Client: The target is the protein with UniProt accession P40896: MLMPKSVALLRIRYTLEAALARGFTTVRDCGGAEGFLKAEIRQGSLNGPRLITCGHAISQTGGHGDLRSGALPASAFDSCSCHFGQVGVVADGVPECYKAAREEFRRGADFIKIMGGGGVASPTDKISNKQFCDDEIKALVDVANSYHTYVTAHAYTAEAIQNCIKLGVKGIEHGNLLDERTAELMAELGCYLTPTLVTYKVMGSDQFSAFLGPENSRKNTEVLYKGIDAMKIAQKKKVKICFGSDLLGPLYGYQTQEFRIRGKVQTTQEILLSATVTPAEMNGLGDKLGQIKPGFIADLLMMKSNPLDDITILDEPESNILFVMKEGRIY

The starting minibinder is: GDEVRIEIFLFPGISPQLAELLKEALKLLKKEFGAELEVEIRVENGKIRLEVRIDSPEAERLREAILILLFELIYALMEGDPEAIERALRELKELLDEL

Consultant: All structures and binding effects discussed here are computed, not measured.

Client: What does K47I do to the binder?

Consultant: This mutant is expected to be a much stronger binder and becomes the baseline. On strand 3, K47 only grazes target L308, whereas I47 rests against it, plausibly because a branched hydrocarbon suits leucine better than a charged side chain does. Strand 1 changes partners too: F11 leaves target Q269, L273 and L308, while F9 meets target K304 and S305 and gains a backbone hydrogen bond with M303.

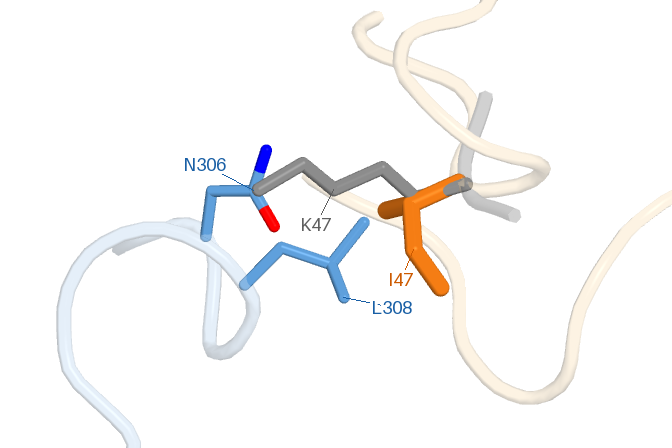
K47I near target N306 and L308, with the old binder laid onto the new pose, the old side chain gray, the new one orange and target residues blue. Here and below, any dashes link polar atoms that lie close in one sampled model; a bond that most other predictions lack is treated as absent in the text.

Client: How does Y75M compare?

Consultant: Predicted binding is about the same, so the baseline keeps Y75. On helix 2, methionine retains tyrosine's contacts with target M325 and G328 but loses A298, while binder I47 picks up target L272. The aromatic ring appears dispensable here.

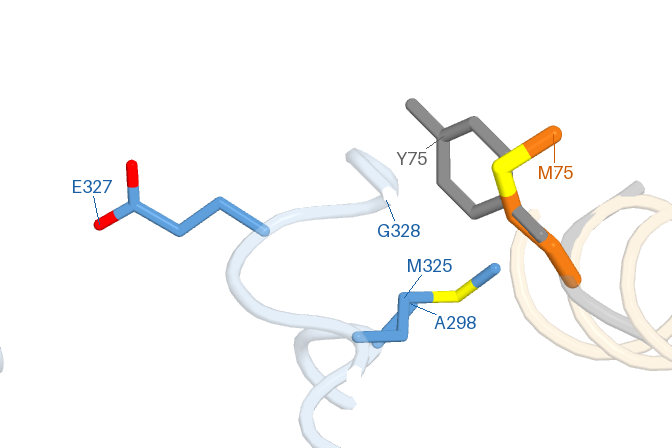
Y75M beside target A298, M325, E327 and G328.

Client: What about L10W/Y75V?

Consultant: It is expected to be a much weaker binder and is set aside. In the baseline, L10 on strand 1 touches target M302, and Y75 reaches target A298, M325 and G328. The mutant cannot be placed reliably. Tryptophan may be too bulky, or valine too short, but neither swap can be singled out.

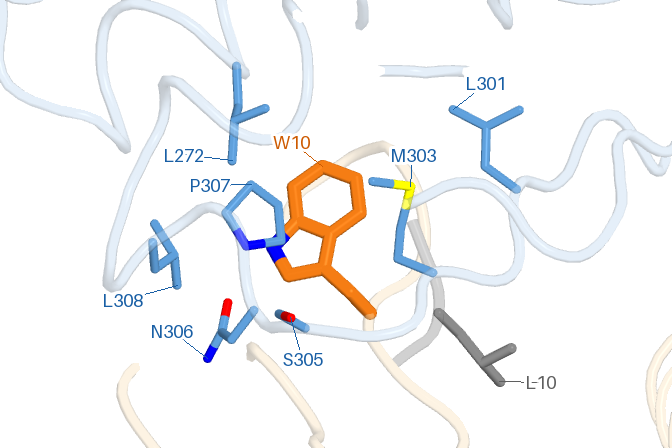
L10W with target L272, L301, M303 and S305 through L308.

Client: And L10M/E72S?

Consultant: A much weaker binder is expected, so neither swap stays. M10 gives up target M302 and only brushes I292, while S72 on helix 2 loses glutamate's faint contact with target I330. The binder shifts: I8 leaves target M302, F9 loses its hydrogen bond to target M303, and F11 returns to its starting partners. Undoing that strand arrangement probably contributes.

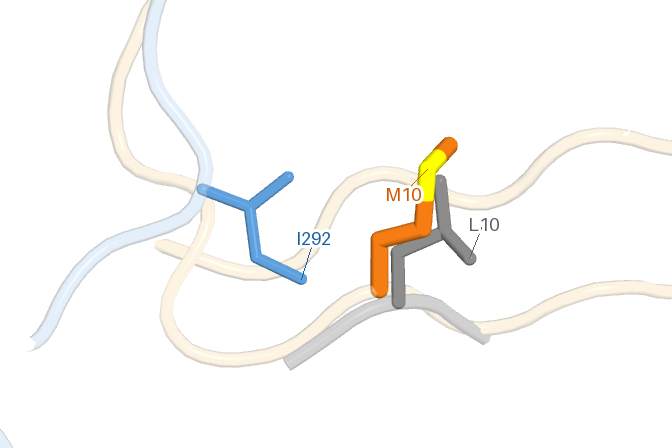
L10M near target I292, with the old binder laid onto the new pose.

Client: What happens with L10I/Q17E?

Consultant: This mutant is expected to be a stronger binder, and both swaps join K47I in the baseline. I10 lightly touches target I292, L301 and M302, where leucine sat firmly against M302. On helix 1, residue 17 lies against target P294 as either glutamine or glutamate. These contacts explain neither the gain nor which swap supplies it.

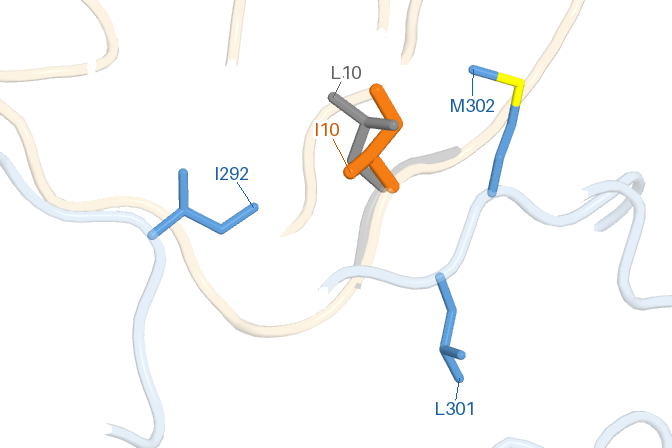
L10I among target I292, L301 and M302.

Client: How does S15W/E17Q fare?

Consultant: It is expected to be a far weaker binder, and the baseline stands. Binder S15 sits in a loop against target K293, making a backbone hydrogen bond with I292, while E17 meets target P294. No trustworthy pose emerges for the mutant. A large indole ring may not fit where the loop approaches the target so closely, though E17Q could also contribute.

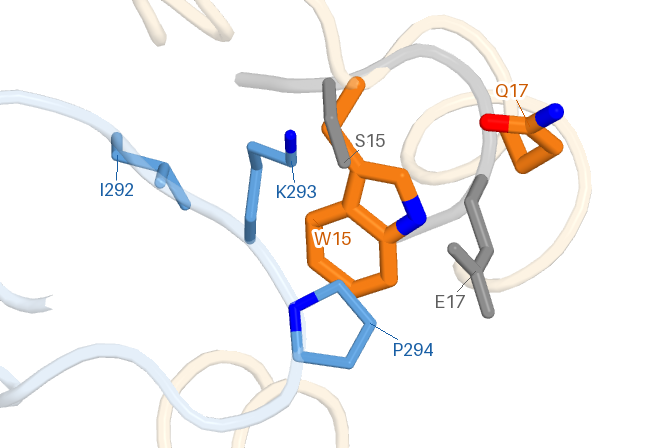
S15W/E17Q beside target I292, K293 and P294.

Client: What about P12S/E17Q?

Consultant: The pair is expected to make a much weaker binder and is dropped. Loop residue P12 nestles against target T276, G290, Q291, I292 and L300; serine merely skims that area, and Q17 loses steady contact with target P294. Despite some new packing, binder F9 and F11 lose their backbone hydrogen bonds to target M303 and L301. Proline's rigid ring may both fill this site and hold the preceding strand in line.

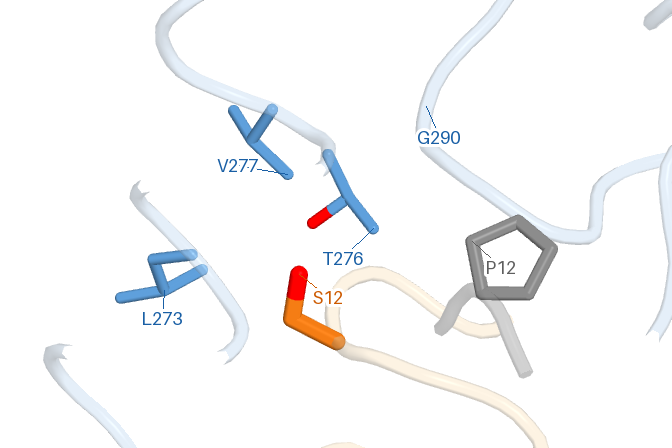
P12S near target L273, T276, V277 and G290, with the old binder laid onto the new pose.

Client: And E64I/L67A?

Consultant: This one is expected to be a weaker binder, so it is not kept. Both helix 2 positions retain their partners: target F323 for residue 64, and M302 and F323 for residue 67. Elsewhere, I10 gains target M302, but I74 and M78 lose target L300, and L18 loses target K293. The changed side-chain volumes may seat the helices less snugly.

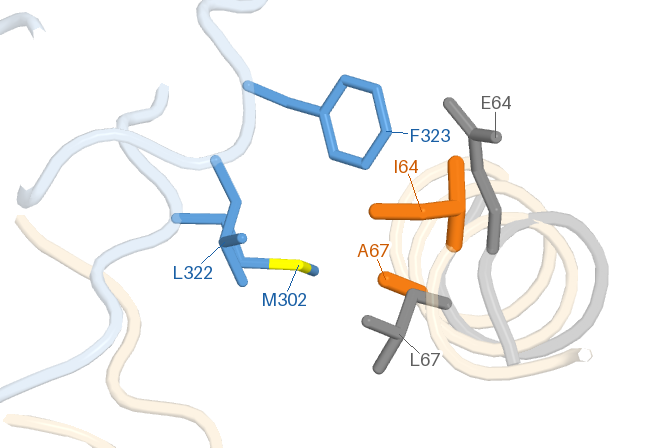
E64I/L67A with target M302, L322 and F323.

Client: What does E17Q/I74F do?

Consultant: A far weaker binder is expected, leaving the baseline unchanged. I74 on helix 2 normally touches target L300, and E17 touches target P294; the mutant's placement is too uncertain to assign contacts. Phenylalanine might crowd the interface. However, every mutant carrying E17Q has a second swap, so their effects cannot be separated.

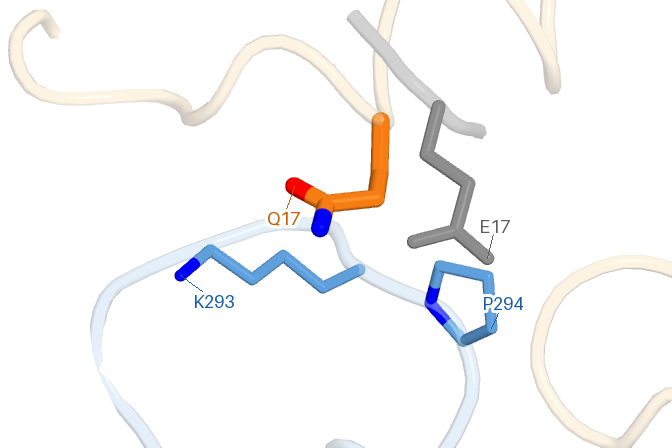
E17Q near target K293 and P294.

Client: How about F9W/F11M/F71M?

Consultant: It is expected to bind about as well as the baseline, which stays. W9 and M11 preserve the backbone hydrogen bonds to target M303 and L301, although W9 loses target K304 and M11 trades target T276 for M303. On helix 2, M71 keeps target L300, M302 and M325 but gives up L301, F323 and I330. These positions seem to tolerate other large hydrophobic side chains, though opposing effects could be cancelling.

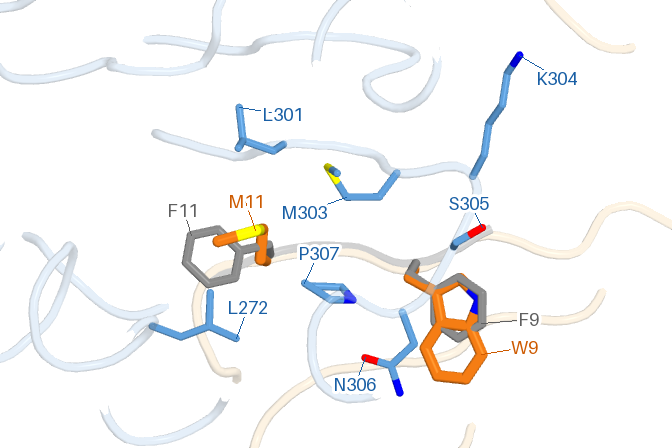
F9W/F11M with target L272, L301 and M303 through P307.

Client: And F9Y/I14V/I68M?

Consultant: This mutant is expected to be a stronger binder, and all three swaps enter the baseline. Each keeps its predecessor's partners. Y9 bonds to the backbone of target M303 and lies along K304, S305 and N306; loop residue V14 touches target I292; and M68 on helix 2 meets target F323 and I330. Binder I10 now settles against target I292 and M302. A closer overall fit may explain the gain, but no single swap can take the credit.

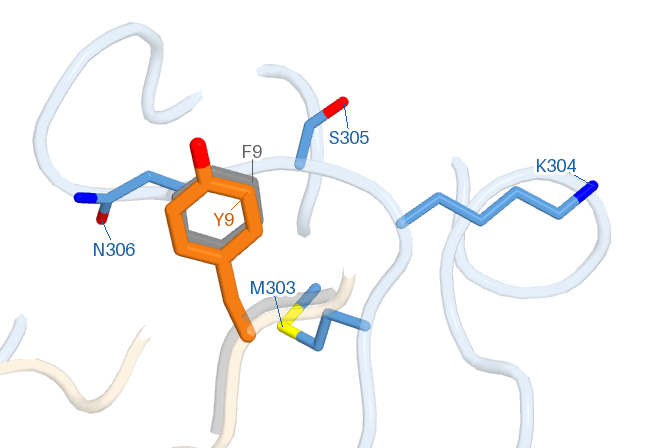
F9Y alongside target M303, K304, S305 and N306.

Client: What happens with Y9M/P12T?

Consultant: It is expected to be a much weaker binder and is discarded. M9 loses target K304 and the hydrogen bond to M303. T12 keeps only target T276 and I292 among proline's partners. Between them, I10 comes away from target I292 and M302, and F11 moves from target L272 to M303, S305 and N306, suggesting that the strand slips.

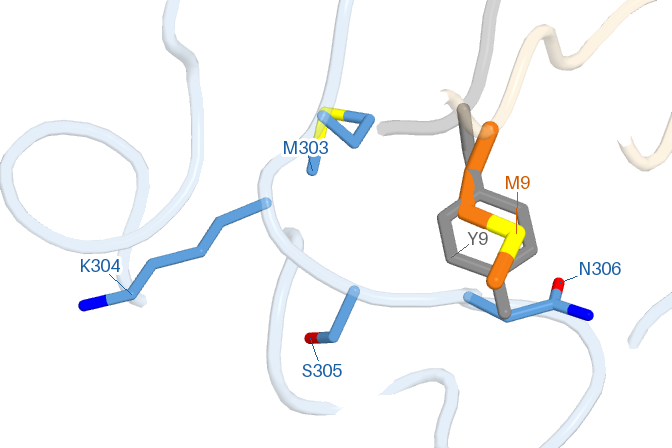
Y9M alongside target M303, K304, S305 and N306.

Client: What about Y9S alone?

Consultant: Here too a much weaker binder is expected, so Y9 stays. Serine keeps the backbone bond to target M303 and adds a hydrogen bond to N306's backbone, but no longer covers K304 and S305, and binder I10 loses target I292. New contacts, including a salt bridge from binder R49 to target D309, do not compensate. This isolated swap suggests that a ring's broad surface matters more here than extra polar bonds.

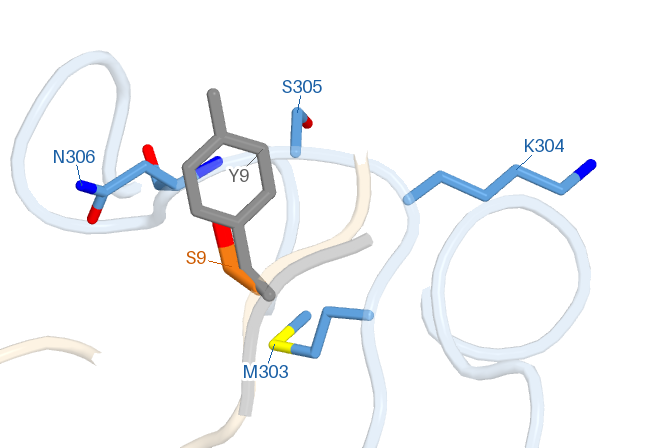
Y9S alongside target M303, K304, S305 and N306.

Client: How does M68I/M78F compare?

Consultant: It is expected to be a far weaker binder, and the baseline holds. M78 on helix 2 tucks among target I292, F296, A298 and L300, with a backbone hydrogen bond to G295, while M68 meets target F323 and I330. The mutant has no dependable pose. Since earlier baselines accommodate I68, the rigid ring at 78 is the likelier cause, though that is an inference.

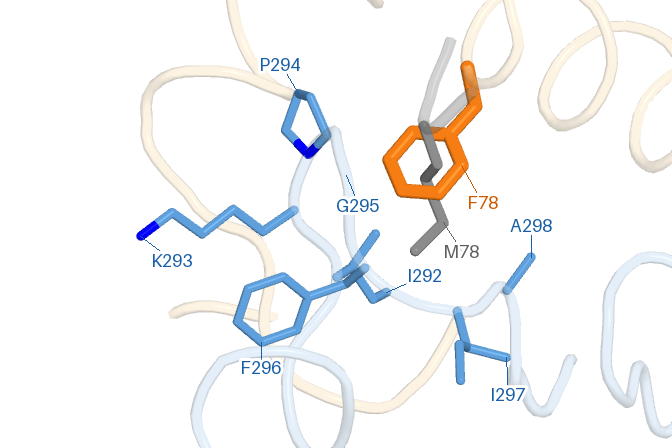
M78F with target residues I292 through A298.

Client: Which design ranks highest overall?

Consultant: The one carrying F9Y/L10I/I14V/Q17E/K47I/I68M, which has a confidently predicted interface and is expected to be a much stronger binder than the start.

Its sequence is: GDEVRIEIYIFPGVSPELAELLKEALKLLKKEFGAELEVEIRVENGIIRLEVRIDSPEAERLREAILMLLFELIYALMEGDPEAIERALRELKELLDEL

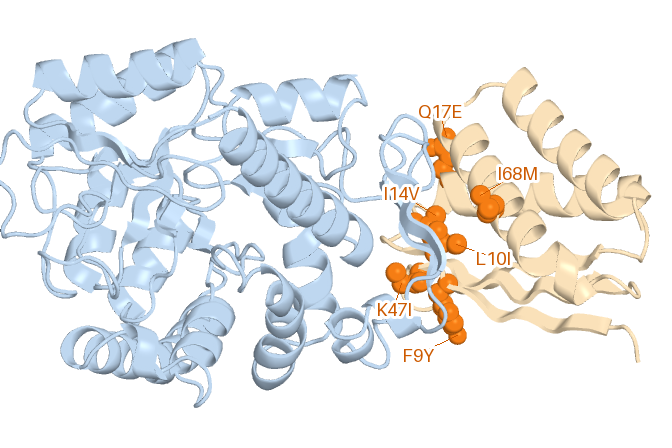
The whole final complex, with the target pale blue, the binder pale orange and side chains that differ from the start as orange spheres.

Client: What does this target want from a binder?

Consultant: The predictions favor a strand whose residues 9 and 11 form backbone hydrogen bonds with target M303 and L301, with an aromatic ring at 9, isoleucine at 10 and a large hydrophobic residue at 11. Isoleucine at 47, against target L308, is the clearest single gain over the start. In the loop, they favor proline at 12 and compact residues at 14 and 15 near target I292, followed by glutamate at 17 beside target P294.

On helix 2, they favor nonpolar bulk at 67, 68, 71, 74, 75 and 78, covering target L300, M302, F323, M325 and their neighbors, with methionine tolerated at 71 and 75.

They disfavor serine at 9 and lysine at 47. With less certainty, because these swaps come paired, they also argue against replacing P12, shrinking L67, placing methionine at 9 or 10, or putting large rings at 10, 15, 74 or 78.